The target was a PadR-type transcription regulator, or one domain of such a protein. Its binding site was a largely hydrophobic surface of helices and neighboring loops, rich in aromatic side chains and edged by a lysine. The binder was a 70-residue miniprotein with two helices.

Target sequence: MTHKTFVLGKKLSPIELLILLQLKRKPMYGYEIIKELKKVFEGVWEPKTGTIYPALRRLETRGLIKTELIEDREHYYLTEKGEKVLLENLEFVERSLHFAEKYYQWVSWHLPPPVKEKMLRRVVEGEPPILFWPFSLMHLIRELEDKKAKLEMLKMIRNAIKKKLDYIDSKIAELEKEV

Starting binder sequence: KLTPEQIDFAGFLAFLFNAMAIKYYAEAIKLDDDDDDDDNEEESKENRELAMEYFRLAFSIIRILIDSLQ

Backbone model:
């Protein structure tokens, strides 16, 4: 057995990632996993049963989930190994926030001017898309239980927004001299 | 038409999938810079394929979100 097998044991496809996220909440039957994914992604993306059950088998073979028969139906559980692999992948997502921001800046820089203007117009004139802000900040703040931590986070966000507003004001003043 | 809660969650998923795409792409580049082993070339290809799978999903969600905001 090679080091490659251990590395592959940490890789998660999109379907595998979503299955582990679902099972982190609670154990589920296979049909429940499919039903919850369809409900959550209604109108956005629809996973097929032909994709989900092979993914469950792969996750079980890798020891990331286990199966128990309850009343003659397969019930899936996240294992300790599965939880560790899931949390390690999510830890990378957190570290990737900074890189993702720079990546979006790079892509925006290289877009043709007509496309760039169209995208900016939708962001400015439409309802603020969550994608323009890294996350739903109010959702994350709502999940904090410590009122002192919540207040401190709100103050930090307020100060960050004020700095961005000051920057935008200075750029407006510069451009007004030129037009 | 998506609800505000669906928009919030879809936005989170698009970010999550894009972050995973960047993760696997960065690992593929690291493997390409290591010129010691042919096995690295195959693993780099696998990482690029996973990155593309995540990116396509993130892009599809972003497109639907943009269309839903009109």
């Amino acid at each position: 057995m090679t080091h490659k097998t251990f590395v592959l044991g940490k890789k998660l496809s999109p379907i595998e990632l979503l299955i582990l996220l679902q099972l982190k909440r609670k154990p589920m039957y296979g049909y429940e996993i499919i039903k919850e994914l369809k409900k959550v992604f209604e109108g956005v993306w629809e996973p097929k049963t032909g994709t989900i059950y092979p993914a469950l088998r792969r996750l079980e073979t890798r020891g990331l989930i286990k199966t128990e028969l309850i009343e003659d139906r397969e019930h899936y559980y996240l294992t300790e190994k599965g939880e560790k692999v899931l949390l390690e992948n999510l830890e990378f997502v957190e570290r990737s926030l900074h890189f993702a921001e720079k990546y979006y800046q790079w892509v925006s820089w290289h877009l043709p001017p007509p496309v760039k203007e169209k995208m900016l117009r939708r962001v400015v004139e439409g309802e603020p898309p969550i994608l323009f802000w890294p996350f739903s900040l109010m959702h994350l703040i709502r999940e904090l239980e410590d009122k002192k931590a919540k207040l401190e986070m709100l103050k930090m966000i307020r100060n960050a927004i004020k700095k961005k507003l000051d920057y935008i004001d200075s750029k407006i003043a510069e451009l007004e001299k030129e037009v | 038409k998506l609800t505000p809660e669906q928009i919030d969650f879809a936005g989170f998923l698009a970010f999550l999938f894009n972050a995973m795409a960047i993760k696997y792409y960065a690992e593929a580049i690291k493997l390409d810079d290591d010129d010691d082993d042919d096995d690295n070339e195959e693993e780099s290809k696998e990482n690029r394929e996973l990155a593309m799978e995540y990116f396509r999903l993130a892009f599809s969600i972003i497109r639907i979100l943009i269309d839903s905001l009109q």

All structures and binding effects were computed, not measured, and may be mistaken. Every mutation was made in the binder, on the best design so far.

## Candidate 1

With Ile22→Asn and Lys23→Ser, binding was predicted to deteriorate. Ile22 had rested against the target's Phe99, Ala100 and Tyr103, and Lys23 against its Phe92. No reliable binding arrangement emerged. Short polar side chains probably covered this aromatic surface poorly, and the starting design was retained.

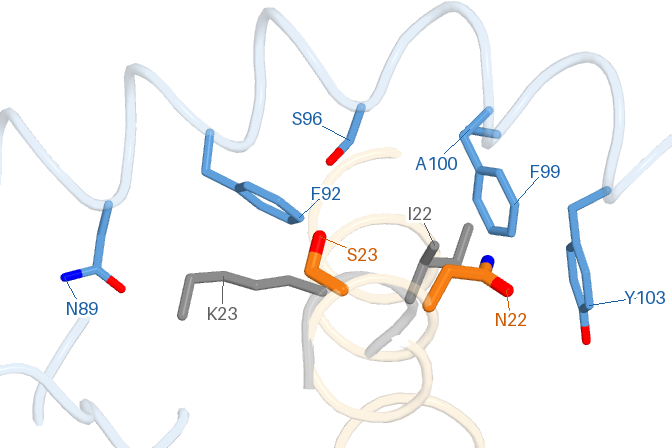
Ile22→Asn and Lys23→Ser, overlaid on the earlier pose near target Phe92, Phe99 and Tyr103, with old side chains gray, new ones orange and target residues blue. The close-ups each come from a single predicted structure, whose polar contacts are dashed; the description keeps to bonds found in a majority of the models.

## Candidate 2

The combination of Leu16→Gly, Glu43→Asp and Tyr54→Met reduced predicted target engagement. Leu16 had touched target Leu17 and Val93, Glu43 had formed a salt bridge with target Lys11, and Tyr54 had hydrogen-bonded to the target backbone at Leu12 and Ser13. The variant's placement was uncertain, but glycine offers no side chain for packing and methionine lacks tyrosine's hydroxyl. It was discarded.

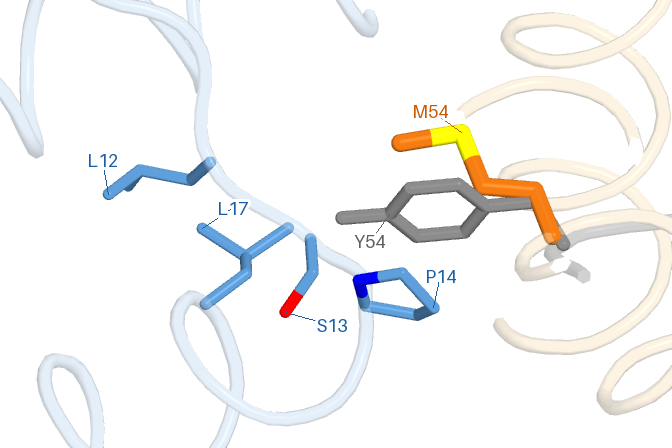
Tyr54→Met beside target Leu12, Ser13 and Pro14.

## Candidate 3

Phe12→Ser and Glu43→Asp were expected to raise affinity. Phe12 had made no persistent contact, whereas serine hydrogen-bonded to the backbone of target Pro134 and touched Phe135. Asp43 preserved the salt bridge to target Lys11. The binder shifted, bringing its Asp8 to target Ser136 and its Phe9 to target Phe41. The small polar serine may have permitted this fit, and both mutations were kept.

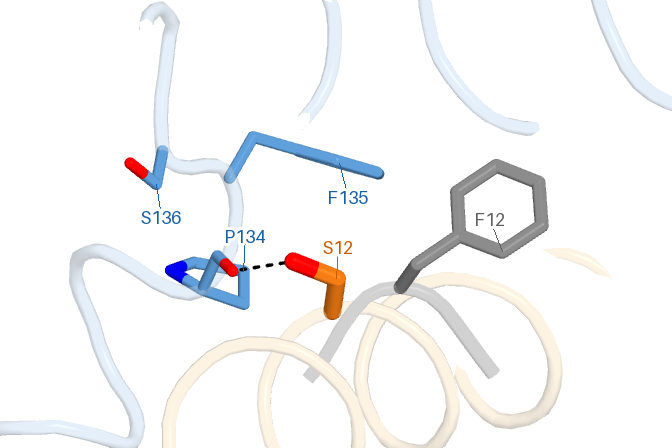
Phe12→Ser beside target Pro134, Phe135 and Ser136.

## Candidate 4

The modelled interaction suffered greatly with Met20→Lys and Tyr24→Asp. Met20 had lain against target Phe92 and Val93, and Tyr24 against target Leu8, Lys11 and Phe92. The variant had no dependable pose and was dropped. Both mutations put charge into nonpolar packing, where shedding water would probably be costly.

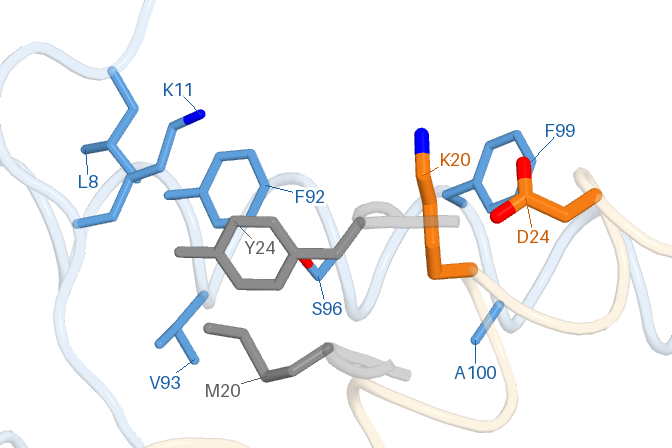
Met20→Lys and Tyr24→Asp, overlaid on the earlier pose near target Lys11, Phe92 and Val93.

## Candidate 5

Carrying Leu2→Gln and Ala26→Glu, the binder was predicted to bind less readily. Gln2 lost leucine's contact with target Gly43, while Glu26 still met target Phe99, an unpromising partner for a carboxylate. As the binder moved, its Asp8 traded target Ser136 for a salt bridge with Arg142, and its Phe9 left target Phe41. The new ion pair apparently did not compensate, and neither mutation was kept.

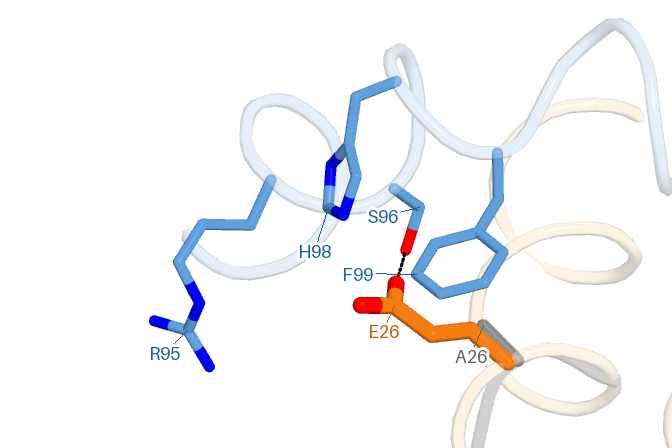
Ala26→Glu near target Arg95 and Phe99, with the old binder overlaid on the new pose.

## Candidate 6

Against the best design so far, Leu13→Ala and Ala19→Ser raised computed affinity. Ala13 scarcely reached target Phe41, which leucine had contacted, but the binder's Phe17 now met that ring. Ser19 kept alanine's contact with target Leu97, though not with Ser96. Trimming position 13 may have made room for aromatic packing, although contacts with target Phe135 and Pro14 were lost elsewhere. Both mutations were carried forward.

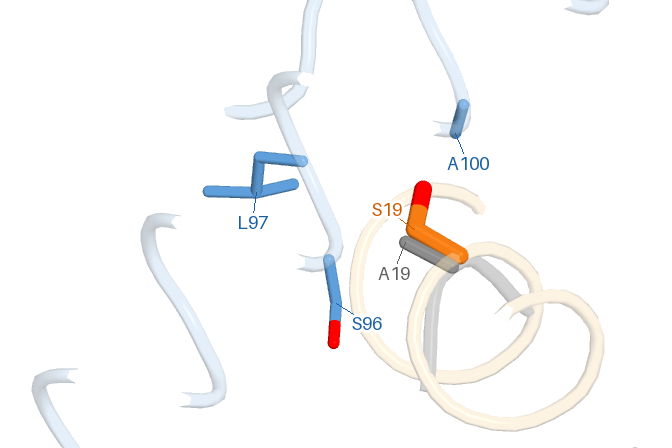
Ala19→Ser beside target Ser96, Leu97 and Ala100.

## Candidate 7

For the Tyr24→Glu and Glu53→Met variant, predicted binding deteriorated sharply. Tyr24 had bridged target Lys11 and Phe92, and Glu53 had touched target Pro14. No credible pose remained, and the pair was rejected. This second acidic replacement of Tyr24 suggested that a possible attraction to lysine could not replace the ring's broad surface, though neither replacement was tested alone.

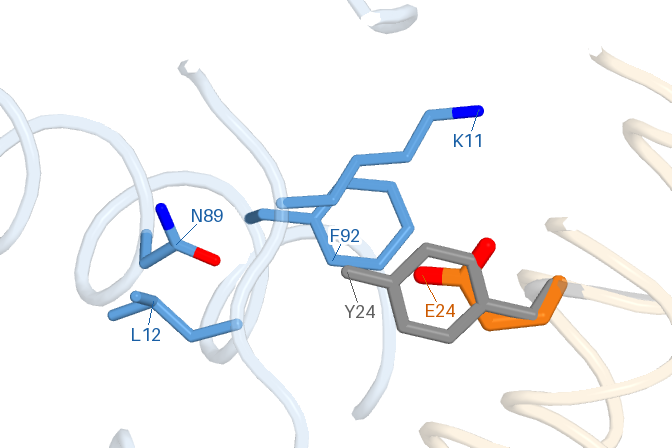
Tyr24→Glu, overlaid on the earlier pose near target Lys11 and Phe92.

## Candidate 8

The predicted effect of Ile7→Leu and Glu46→Phe was weaker engagement. Position 7 made no lasting contact in either form. Phe46 lay against target Leu8 and Lys11 but could not reproduce glutamate's salt bridge to that lysine. Charge pairing seemed more valuable here than extra nonpolar surface, and the mutations were set aside.

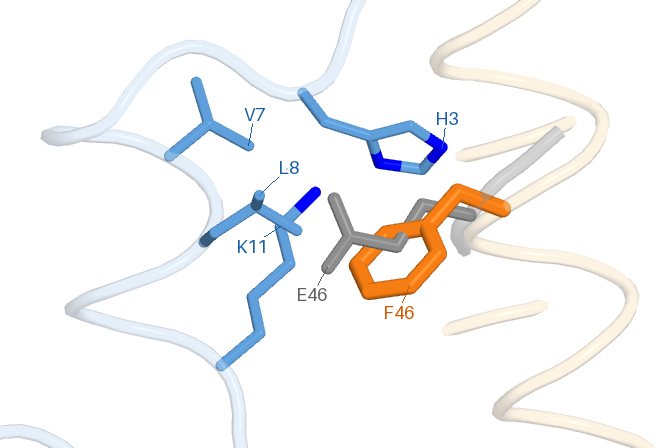
Glu46→Phe beside target Leu8 and Lys11.

## Candidate 9

Phe15→Tyr and Ile22→Leu were expected to increase affinity. Tyr15 stayed on target Leu97 and Tyr104 while exchanging Trp133 and Pro134 for Leu131. Leu22 met the same target rings as isoleucine: Phe99, Tyr103 and Tyr104. Both mutations preserved hydrophobic packing, and leucine generally favors helices, but the contacts did not establish the source of the gain. Both were adopted.

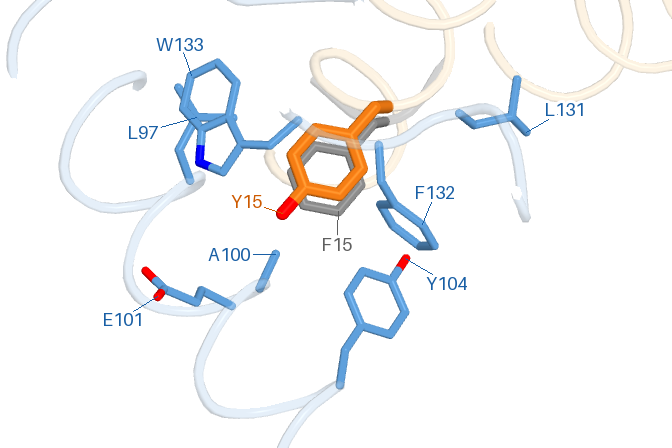
Phe15→Tyr among target Leu97, Tyr104, Leu131 and Trp133.

## Candidate 10

With Gly11→Lys and Ser19→Ala, the computed interaction suffered badly. Gly11 had had no regular partner, and Ser19 had touched target Leu97. The variant could not be placed reliably and was dropped. Since earlier designs had accommodated Ala19, the long, charged Lys11 in the binder was the likelier cause, although the contacts offered no explanation.

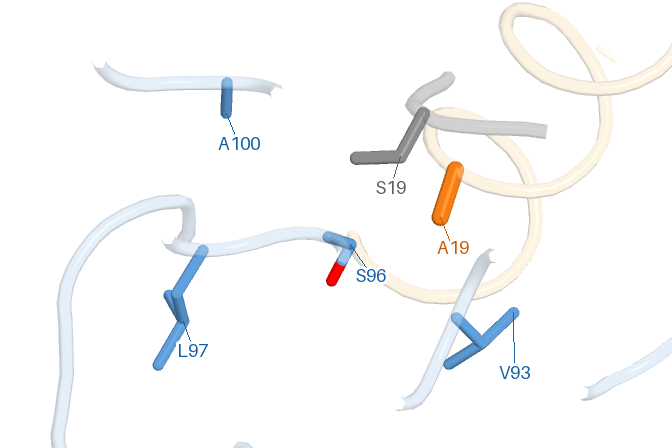
Ser19→Ala beside target Ser96, Leu97 and Ala100.

## Candidate 11

After Tyr54→Ile and Leu57→Phe, the binder was predicted to bind much less readily. Tyr54 had combined hydrogen bonds to the target backbone at Leu12 and Ser13 with packing on Pro14, while Leu57 had met target Trp45. No convincing pose was found. Isoleucine, like methionine earlier, could not supply those bonds, and phenylalanine may have crowded the tryptophan. Neither was retained.

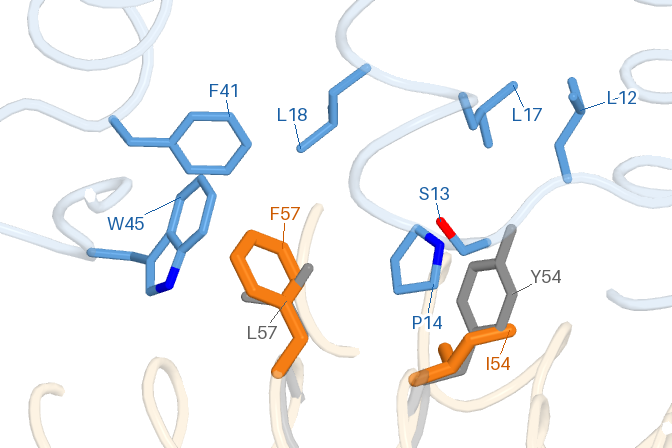
Tyr54→Ile and Leu57→Phe, overlaid on the earlier pose near target Leu12, Ser13, Pro14 and Trp45.

## Candidate 12

Relative to the best design so far, Glu53→Leu and Ile61→Leu greatly lowered predicted affinity. Glu53 had touched target Pro14, and Ile61 target Val44. The variant lacked a trustworthy pose and was discarded. As in candidate 7, position 53 had become nonpolar, hinting that it needed a polar tip, though altered branching at position 61 could also have mattered.

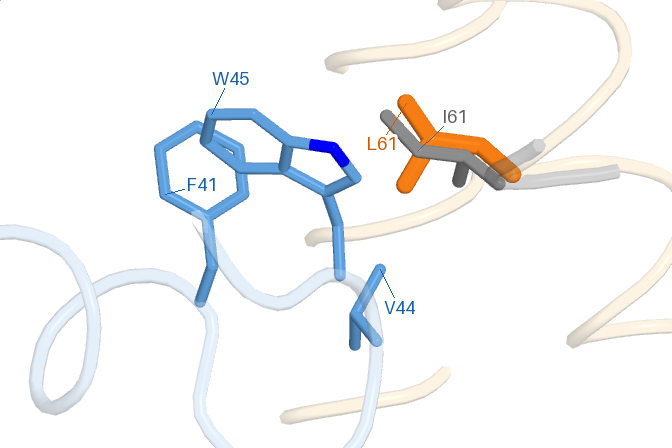
Ile61→Leu, overlaid on the earlier pose near target Phe41, Val44 and Trp45.

## Candidate 13

With Lys30→Gln, Glu53→Gln and Ile64→Val, predicted binding improved. Position 30 remained without a steady partner, Gln53 kept the contact with target Pro14, and Val64 kept that with target Val44. Elsewhere, the binder's Glu27 reached target Phe92. These modest changes did not clearly explain the gain, but position 53 evidently needed no charge. All three were kept.

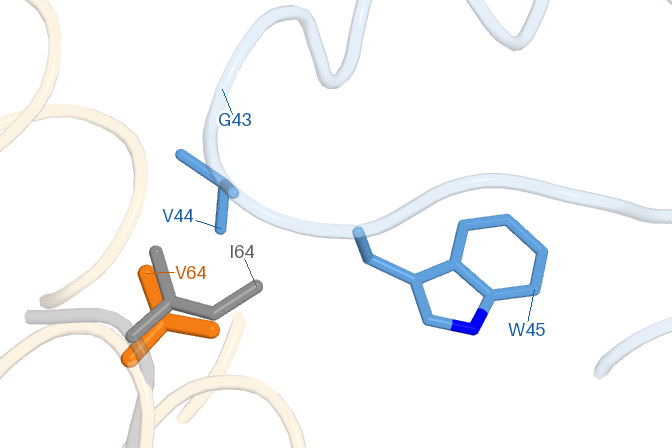
Ile64→Val beside target Gly43, Val44 and Trp45.

## Candidate 14

Lys23→Asn and Val64→Tyr strongly reduced modelled engagement. Asn23 retained contacts with target Phe92, Ser96 and Phe99 and hydrogen-bonded to Ser96. Tyr64 stayed on target Val44 and added a hydrogen bond to the Gly43 backbone, while the binder's Asp37 paired with target Lys4. These additions left the loss unexplained; new polar bonds may fail to repay the cost of displacing water. The candidate was rejected.

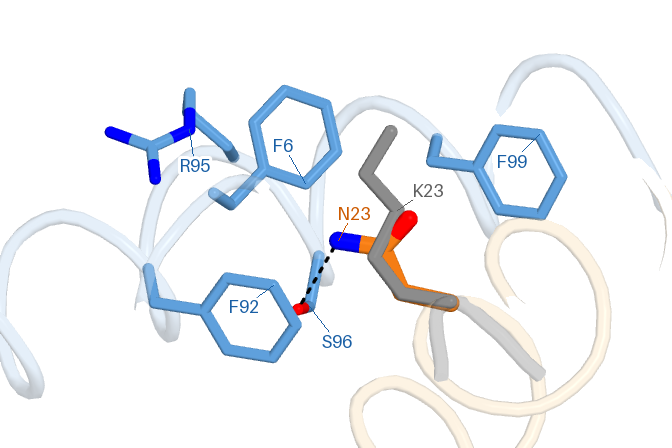
Lys23→Asn among target Phe92, Ser96 and Phe99.

## Candidate 15

Leu22→Glu and Asp34→Thr were expected to lower affinity substantially. Position 34 had no stable contact before or after. Glu22 abandoned leucine's target partners, Phe99, Tyr103 and Tyr104, and merely grazed Phe92. The binder shifted, and its Tyr15 and Asn18 both lost target Tyr104. A carboxylate probably suited this aromatic cluster poorly, echoing the asparagine in candidate 1. Neither mutation was kept.

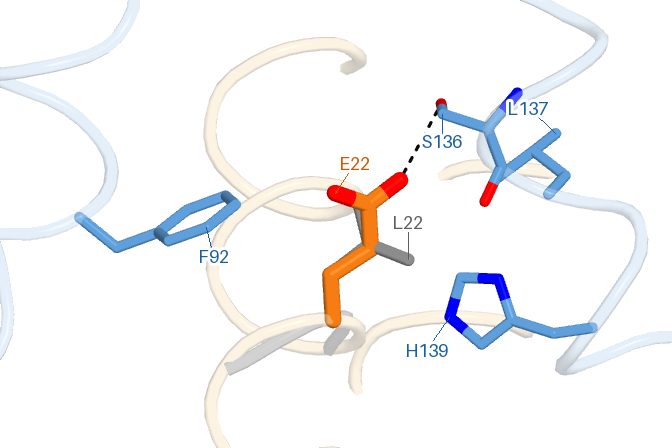
Leu22→Glu with target Phe92, Leu137 and His139, the old binder overlaid on the new pose.

## Candidate 16

The predicted interaction benefited from Ala10→Gly and Glu27→Asp. Both shorter residues largely withdrew from their target partners, Val44 and Phe92 respectively, while the binder's Ile61 moved from target Val44 to Trp45. Less bulk may have let the helices settle more comfortably, or drawn a charge away from an aromatic face, but the contacts could not decide. Both mutations were retained.

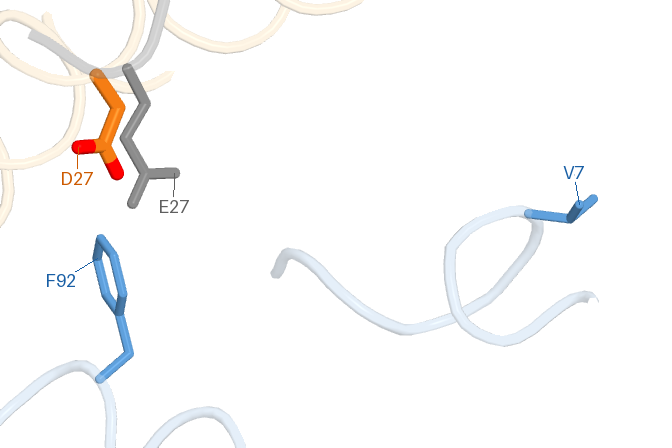
Glu27→Asp near target Val7 and Phe92.

## Candidate 17

Bearing Lys23→Phe and Ala26→Val, the binder was predicted to bind far less readily. Phe23 met the same target residues as lysine (Phe92, Ser96 and Phe99), and Val26 stayed on target Phe99. The binder's Leu16 gained target Leu97, but its Ile61 lost target Trp45. A rigid ring and a branched side chain may have fitted less well than flexible lysine and compact alanine. Both were rejected.

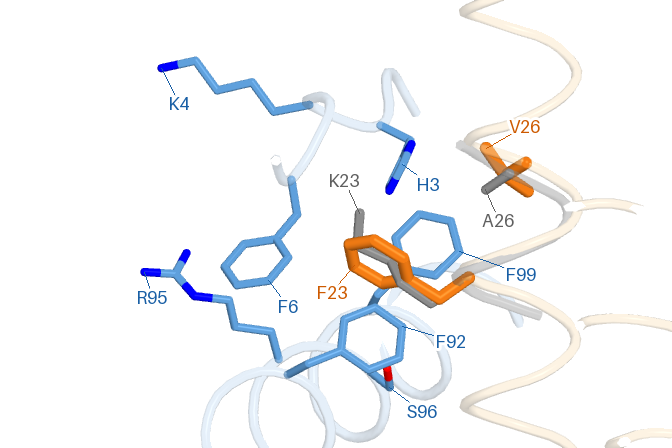
Lys23→Phe and Ala26→Val beside target Phe92, Ser96 and Phe99.

## The final design

Candidate 16 was the best design overall, with a confidently modelled interface and much stronger predicted binding than the start. It combined the mutations of candidates 3, 6, 9, 13 and 16.

Final binder sequence: KLTPEQIDFGGSAAYLFNSMALKYYADAIQLDDDDDDDDNEEDSKENRELAMQYFRLAFSIIRVLIDSLQ

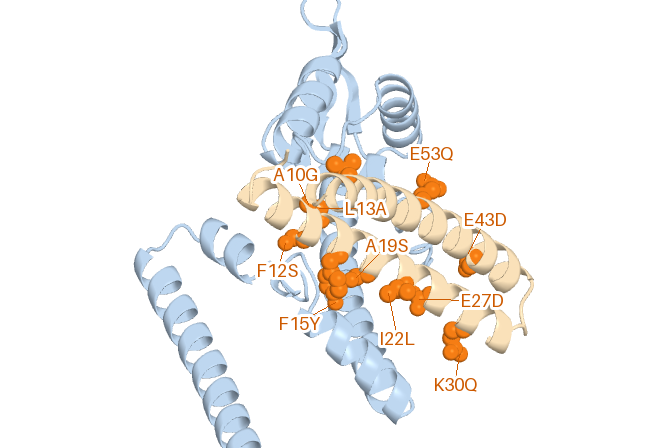
The final complex, with the target pale blue, the binder pale orange and side chains that differ from the start shown as orange spheres.

## What the target favored

Because mutations always came in groups, preferences at single positions remained inferences. On the binder's first helix, the predictions favored hydrophobic coverage: Phe9 and Phe17 on target Phe41, Leu16 and Met20 on target Val93, and Tyr15 and Leu22 on the patch around target Tyr104, to which Asn18 hydrogen-bonded. Long, flexible Lys23 and aromatic Tyr24 covered target Phe92. Small residues suited positions 10 to 13, 19 and 26.

On the second helix, the predictions favored polar partners for the target's loop: acidic Glu46 and hydrogen-bonding Asn47 for target Lys11, and Tyr54 for the backbone of target Leu12 and Ser13. Polar Gln53 lay against target Pro14, while aliphatic Leu57, Ile61 and Val64 covered target Trp45 and Val44.

The changes to avoid, by these predictions, were charge at binder positions 20, 22 and 24, loss of the Glu46 salt bridge or the Tyr54 hydroxyl, nonpolar replacements at 53, and added bulk at 11, 26, 57 or 64. Extra contacts alone did not assure better predicted binding.